User: The target is an ArsR family transcriptional regulator from Halobacteria.

Target sequence: MSDAGRFDQVLEGLADPYRRQLLLALIEHNPQDDDDPDPLNIHPEGDDAHSKLNIYMGHLPKLDKMGIIEWDEDEDEIIKGPDWEEFEPLLRLIAEHKDELPKEWFEETDTD

Starting antibody Fv: VH: DVQLQESGPSLVKPSQTLSLTCSVTGDSIRSNDWSWIRKFPGNRLEYMGYVDIDGNTIYNPSLKSRISITRDTSKNQYYLDLNSVTTEDTATYYCANRRGRYWGQGTLVTVSA VL: DIVLTQSPATLSVTPGNSVSLSCRASQSVYFLLHWYQQKSHESPRLLIKFATRSVSGIPSRFSGSGSGTDFTLSINSVETEDFGMYFCQQDLQFPLTFGGGTKLEIK

Here is the predicted structure of the unmutated complex.
Amino acid sequence: MSDAGRFDQVLEGLADPYRRQLLLALIEHNPQDDDDPDPLNIHPEGDDAHSKLNIYMGHLPKLDKMGIIEWDEDEDEIIKGPDWEEFEPLLRLIAEHKDELPKEWFEETDTD
Amino acid sequence: DVQLQESGPSLVKPSQTLSLTCSVTGDSIRSNDWSWIRKFPGNRLEYMGYVDIDGNTIYNPSLKSRISITRDTSKNQYYLDLNSVTTEDTATYYCANRRGRYWGQGTLVTVSA
Amino acid sequence: DIVLTQSPATLSVTPGNSVSLSCRASQSVYFLLHWYQQKSHESPRLLIKFATRSVSGIPSRFSGSGSGTDFTLSINSVETEDFGMYFCQQDLQFPLTFGGGTKLEIK
Repeated sequence: MSDAGRFDQVLEGLADPYRRQLLLALIEHNPQDDDDPDPLNIHPEGDDAHSKLNIYMGHLPKLDKMGIIEWDEDEDEIIKGPDWEEFEPLLRLIAEHKDELPKEWFEETDTD
Repeated sequence: DVQLQESGPSLVKPSQTLSLTCSVTGDSIRSNDWSWIRKFPGNRLEYMGYVDIDGNTIYNPSLKSRISITRDTSKNQYYLDLNSVTTEDTATYYCANRRGRYWGQGTLVTVSA
Repeated sequence: DIVLTQSPATLSVTPGNSVSLSCRASQSVYFLLHWYQQKSHESPRLLIKFATRSVSGIPSRFSGSGSGTDFTLSINSVETEDFGMYFCQQDLQFPLTFGGGTKLEIK
């Protein structure tokens, strides 16, 4: 795949607020750090069927097919996929400047 | 290795509030979603609700307005308060993470006069 | 609420034989169905997640199948330690619900 086509795939992976939240959390995810939430616990506010189906039938399979994540179902966790390095540069750039970006781009559900 | 342990009274009088504590070790309370589940006599399980990593709560509508799930991140604990109990609230109460991998041992709470 | 109907209510089996336990949902839950075991005086233990997926530390004799509304837990060559209650649980929408359980007992 050409470099231009790969960048379009990176942008496609990021073209959703949930996927942005998940991938940004995965950058610095350290399962040895007790305060670091498991990325699988990132979900829209509420526990409704529509949102849950979008995550399990849409978002996670899409990111897994793209190679950006691997969903380790036996250990109930998400890890960086075989092609993570193709996505990482843009993700880190976004993460370094997240506080400068519109909050609604991530539709964060953080409690205050 | 994550461990959960319920604590609280084993006997509560009708109309009082049932209050239970779940102590979590091996993981931070901030890193998971935490649930309360109860088992009635006769082996019927009921999912009561949970508190998520953002501190938001979701409750079973059957318990609406009677249930409160809270957490204290400094103590690494989360709590169940169930108001206005009746004998029908007699059950074994379990704490668990939302995805069901980790469970406490369960604590039997009897509601009687 | 999504109702999960488990059958049979009680299943008697001689150790070494294989069994299948049924869970039927009142509406499609896709693959968002989990199986738990609960032995007497113990906490529930997750056996199978997402209808068919293995759980670390669970013996390979346990397997799950099905999707949508019809689900099956299979136990190949039942061992004496397997006797107890089995529950299915749907994880599609709140309130999350459990089936009524199947009691697996020695024949």

Reply: All structures and binding effects discussed here are computed predictions, not measurements.

User: Number each chain sequentially, with H: for heavy, L: for light and no prefix for the target. The first round makes H:Arg99Phe, L:Phe50Met and L:Ser54Asn. H:Arg99 forms salt bridges with Asp38 and Asp76, touches Leu40 and hydrogen-bonds to Asn41. L:Phe50 lies against Tyr56 and Trp71, and L:Ser54 hydrogen-bonds to Asp74. What happens?

Reply: Predicted affinity decreases sharply, and the starting design remains the template. The complex cannot be modelled reliably. Removing a positive charge from between two aspartates is a plausible cause, though any of the edits could contribute.

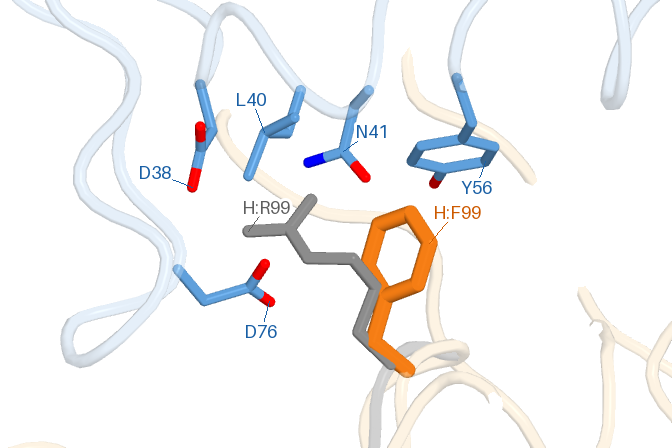
H:Arg99Phe with target Asp38, Leu40, Asn41 and Asp76, showing the old side chain in gray, the new in orange and target residues in blue. These views use one predicted model apiece and draw its polar contacts as dashes; the text follows the consensus of the predictions, so the two can differ.

User: What about L:Tyr30Asn? This CDR-L1 tyrosine rests on Leu53 and Met57 in a target helix.

Reply: Predicted affinity is essentially unchanged, so the template stays. Asparagine reaches only Leu53, suggesting that the ring's contact with Met57 adds little.

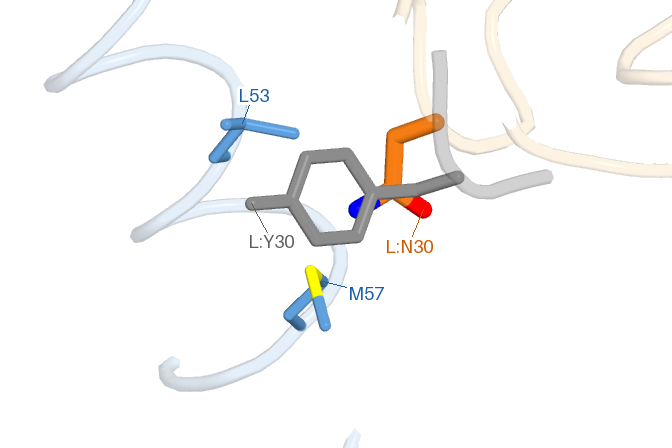
L:Tyr30Asn with target Leu53 and Met57.

User: Next come H:Asp33Ser, H:Asp54Asn and H:Arg99Lys. H:Asp33 hydrogen-bonds to His43, H:Asp54 has no lasting contact, and H:Arg99 bridges Asp38 and Asp76.

Reply: The combination decreases predicted affinity and is dropped. Serine still bonds to His43. Lysine touches Asp76 and bonds to the Ile42 backbone, but both salt bridges vanish. Its single amine may be a poor substitute for arginine's broad guanidinium group.

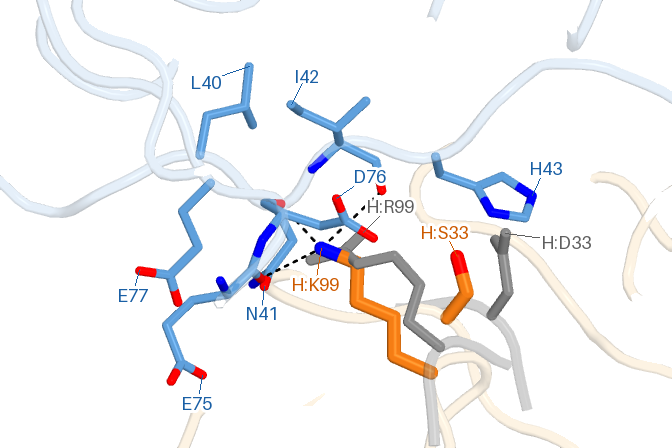
H:Arg99Lys and H:Asp33Ser with target Leu40, Asn41, Ile42, His43 and Asp76.

User: And H:Asp33Ile, H:Ile58Leu and H:Arg101Lys? H:Asp33 bonds to His43, H:Ile58 sits against Gly46 and Asp47, and H:Arg101 grazes Asp74 and Glu75.

Reply: Predicted affinity increases, and this becomes the template. H:Ile33 packs against Asn41 and His43, H:Leu58 keeps the same partners, and H:Lys101 makes no lasting contact. H:Arg98 also gains a hydrogen bond to His43. Replacing a negative charge with nonpolar packing may suit this acidic target, but no edit is isolated.

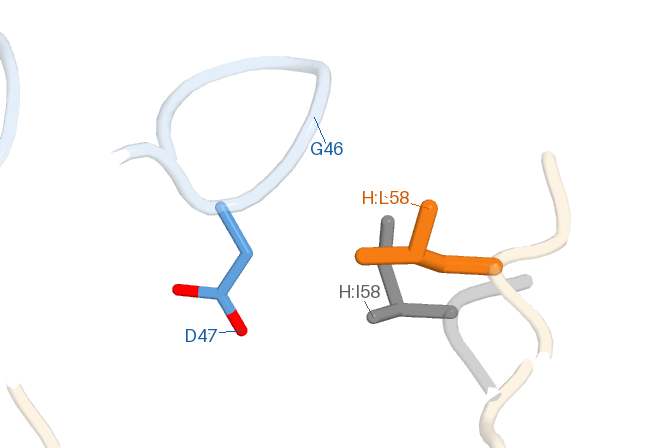
H:Ile58Leu with target Gly46 and Asp47.

User: Now take H:Ser28Tyr, H:Ile53Val and L:Arg53Lys. H:Ser28 touches Asp34 and hydrogen-bonds to Asp35, H:Ile53 contacts Pro37 and Asn41, and L:Arg53 pairs with Glu73.

Reply: All three carry forward, because predicted affinity increases. Tyrosine lies along Asp33, Asp34 and Asp35 and bonds to the Gln32 backbone. Valine keeps only Pro37, and lysine just brushes Glu73. H:Ser31 gains a backbone hydrogen bond with Asp38. The ring's wider coverage of this loop may explain the gain.

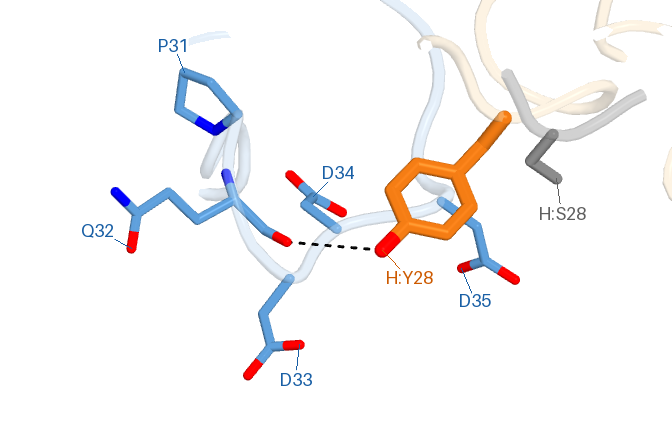
H:Ser28Tyr with target Gln32, Asp33, Asp34 and Asp35.

User: How do H:Tyr28Ser, H:Ile33Glu and L:Leu92Phe fare? H:Tyr28 covers the aspartate loop, H:Ile33 touches Asn41 and His43, and L:Leu92 contacts Ala49 and Leu53 while its backbone bonds to Lys52.

Reply: They decrease predicted affinity, leaving the template in place. Serine bonds to Asp34 and Asp35 but covers less of the loop. Glutamate keeps its partners and bonds to His43, while phenylalanine keeps the packing but loses the Lys52 bond. Reduced coverage, added negative charge or that lost bond could each matter.

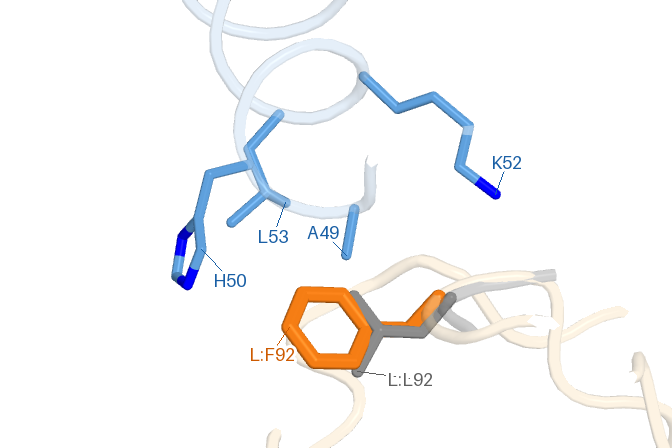
L:Leu92Phe with target Ala49, Lys52 and Leu53.

User: Suppose H:Tyr28Ser comes with H:Ile33Ser and L:Ser54Leu. The old residues contact the aspartate loop, Asn41 and His43, and Asp74, respectively.

Reply: Predicted affinity decreases, and the edits are discarded. H:Ser28 retains Asp34 and Asp35, but the other new residues hardly reach their partners, and H:Asn32 loses its bond to Asn41. Smaller side chains probably loosen CDR-H1's fit, and leucine has no hydroxyl to offer Asp74.

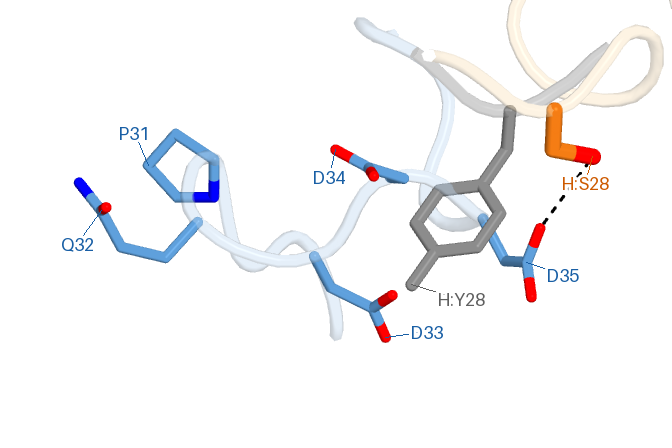
H:Tyr28Ser with target Gln32, Asp33, Asp34 and Asp35.

User: What does L:Lys53Arg do alone? The CDR-L2 lysine only brushes Glu73.

Reply: Predicted affinity holds steady, and the template keeps lysine. Arginine restores the salt bridge to Glu73 without evident benefit, perhaps because water competes for both charges.

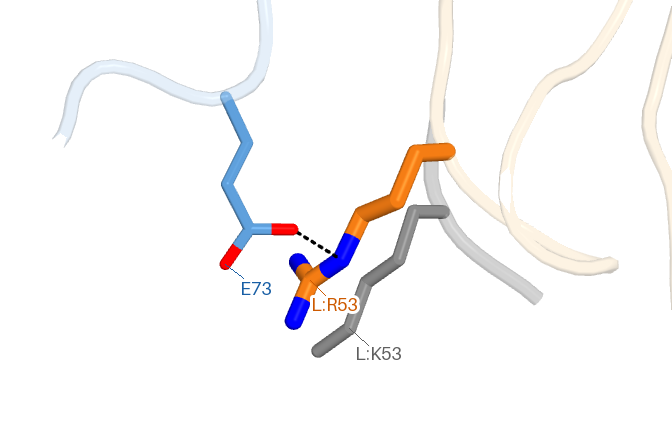
L:Lys53Arg with target Glu73.

User: Another round combines H:Tyr28Ser, H:Arg30Thr and L:Ser54Leu. H:Tyr28 spans Asp33 to Asp35, H:Arg30 forms a salt bridge with Asp35, and L:Ser54 bonds to Asp74.

Reply: The result is a decrease in predicted affinity, so the template stands. Serine holds only Asp34, threonine grazes Asp35 and Pro37, and leucine scarcely meets Asp74. Every design reverting H:Tyr28 has fared worse, consistent with a useful ring, though other edits always accompany the reversion.

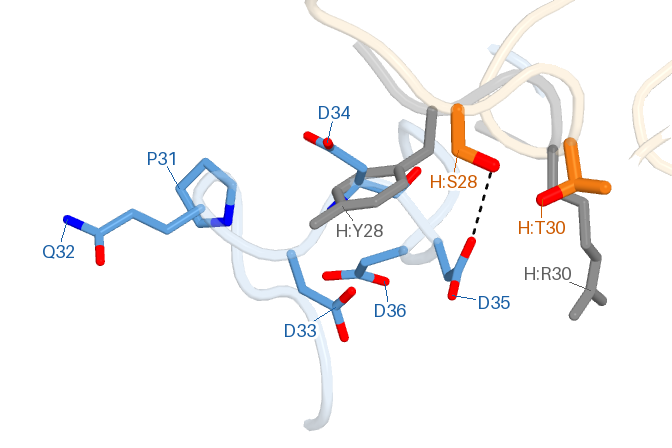
H:Tyr28Ser and H:Arg30Thr with target Gln32, Asp33, Asp34 and Asp35.

User: And H:Arg30Ile by itself? The arginine lies against Asp35 and pairs with its charge.

Reply: This edit decreases predicted affinity and is not kept. Isoleucine makes only glancing contact with Asp35 and Pro37, and the neighbouring bonds from H:Ser31 to Asp38 and H:Asn32 to Asn41 disappear. The salt bridge seems to anchor CDR-H1 to the acidic loop.

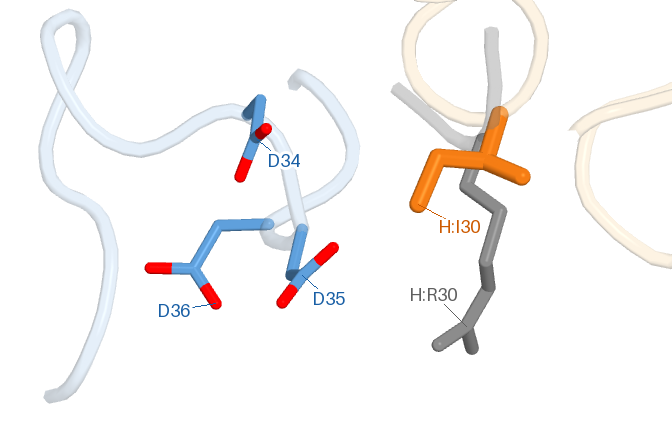
H:Arg30Ile with target Asp34, Asp35 and Asp36.

User: What about H:Leu58Arg in CDR-H2, where leucine rests on Gly46 and Asp47?

Reply: Predicted affinity decreases, so leucine stays. Arginine finds no stable partner, and H:Arg98 loses His43. Despite the nearby aspartate, this spot appears to favor compact nonpolar packing over a long, charged side chain.

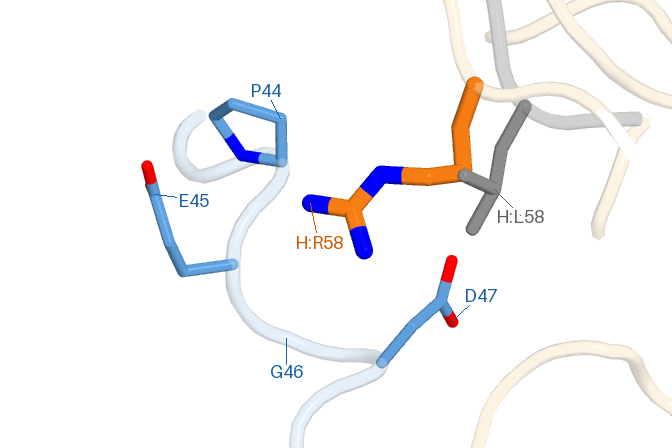
H:Leu58Arg with target Gly46 and Asp47.

User: Consider L:Phe50Arg. In the template, this CDR-L2 ring packs against Tyr56.

Reply: Here predicted affinity increases, giving a new template. Arginine still lies against Tyr56, and L:Lys49 gains packing with Asp76. Guanidinium can stack on aromatic rings, and its charge may suit nearby Glu73 and Asp76, although the arginine forms no salt bridge.

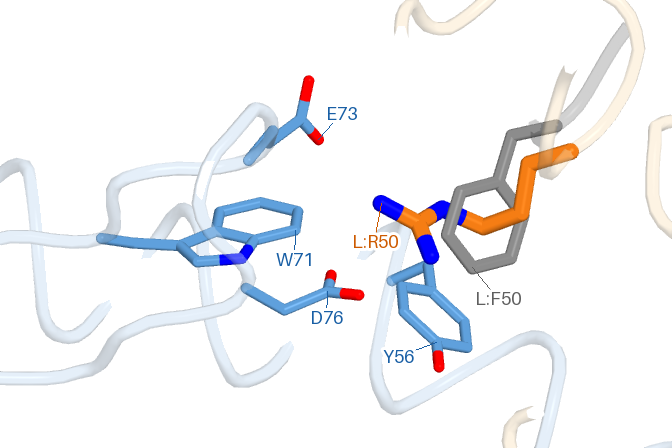
L:Phe50Arg with target Tyr56, Trp71, Glu73 and Asp76.

User: How about L:Asp91His in CDR-L3? The aspartate sits near the like-charged Asp47 and holds Lys52 through a salt bridge and a backbone hydrogen bond.

Reply: A large decrease in predicted affinity follows, and the template is retained. Histidine keeps the backbone bond but loses the salt bridge. Pairing with Lys52 apparently outweighs any repulsion from Asp47.

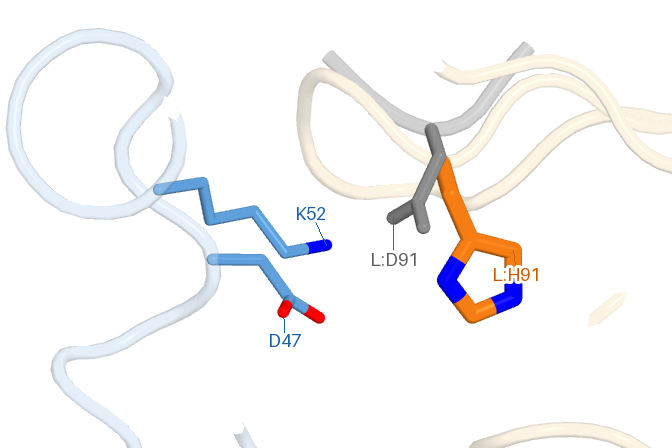
L:Asp91His with target Asp47 and Lys52.

User: Then come H:Ile33Ser, H:Arg99Lys and L:Ser54Leu. H:Ile33 packs against Asn41 and His43, H:Arg99 touches Leu40 and pairs with Asp76, and L:Ser54 bonds to Asp74.

Reply: Predicted affinity decreases steeply, and none is adopted. Serine bonds to Asn41 but leaves His43, lysine keeps the Asp76 bridge but trades Leu40 for Asp38, and leucine loses the Asp74 bond. H:Ser31, H:Asn32 and H:Val53 also shed contacts, so the damage may be cumulative.

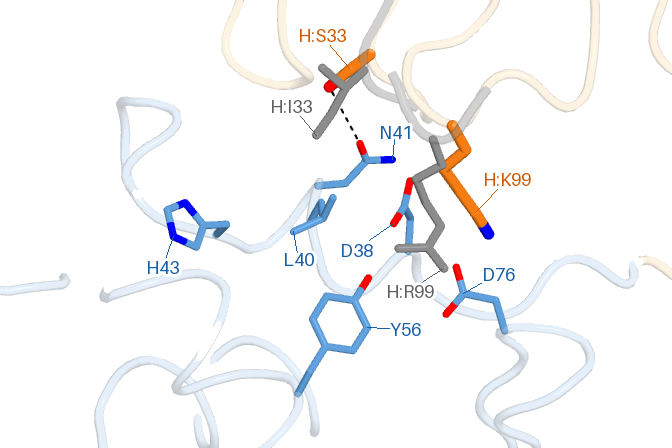
H:Arg99Lys and H:Ile33Ser with target Asp38, Leu40, Asn41, His43 and Asp76.

User: What of H:Asn32Asp, H:Ile33His and H:Arg98Lys? H:Asn32 bonds to Asn41, H:Ile33 touches Asn41 and His43, and H:Arg98 bonds to His43 and pairs with Asp47, close to the like-charged Lys52.

Reply: Together they decrease predicted affinity, so the template is unchanged. Aspartate keeps the Asn41 bond, and histidine shifts from His43 to Pro44. Lysine loses both partners yet remains near Lys52, plausibly leaving repulsion without compensation.

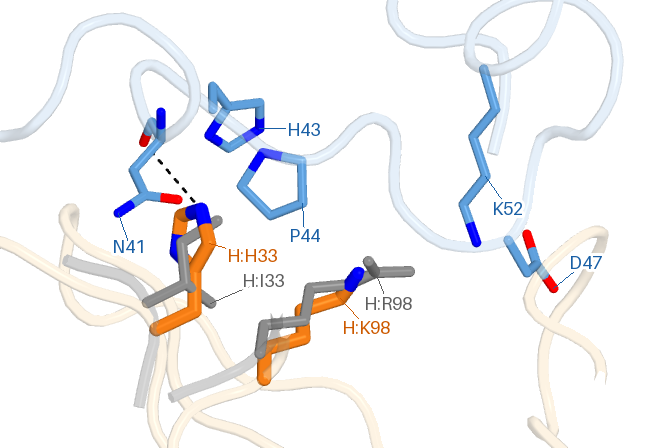
H:Arg98Lys and H:Ile33His with target Asn41, His43, Pro44, Asp47 and Lys52.

User: Which design is best overall, and what does this target want?

Reply: The best carries H:Ser28Tyr, H:Asp33Ile, H:Ile53Val, H:Ile58Leu, H:Arg101Lys, L:Phe50Arg and L:Arg53Lys. Its predicted affinity is far above the starting design's, and its interface is confidently modelled.

Final sequence: VH: DVQLQESGPSLVKPSQTLSLTCSVTGDYIRSNIWSWIRKFPGNRLEYMGYVDVDGNTLYNPSLKSRISITRDTSKNQYYLDLNSVTTEDTATYYCANRRGKYWGQGTLVTVSA VL: DIVLTQSPATLSVTPGNSVSLSCRASQSVYFLLHWYQQKSHESPRLLIKRATKSVSGIPSRFSGSGSGTDFTLSINSVETEDFGMYFCQQDLQFPLTFGGGTKLEIK

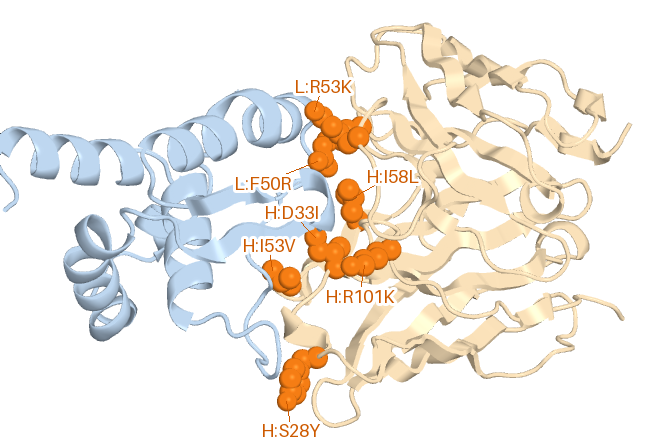
The final complex, with the target pale blue, the binder pale orange and side chains that differ from the start as orange spheres.

Single edits give the clearest guidance. The predictions favor H:Arg30 against Asp35, nonpolar H:Leu58 over Gly46 and Asp47, L:Arg50 against Tyr56, and negatively charged L:Asp91 opposite Lys52. L:Tyr30 tolerates asparagine, and L:Lys53 tolerates arginine.

Combined edits more tentatively favor H:Tyr28 along the aspartate loop, H:Ile33 against Asn41 and His43, H:Arg98 and H:Arg99 reaching Asp47 and Asp76, and the hydroxyl of L:Ser54 at Asp74. They argue against shrinking the CDR-H1 side chains at 28 and 33 or swapping the CDR-H3 arginines at 98 and 99 for lysine. Although the target is acidic, the predictions favor positive charge only where it fits, so avoid adding it at the expense of packing or the Lys52 salt bridge.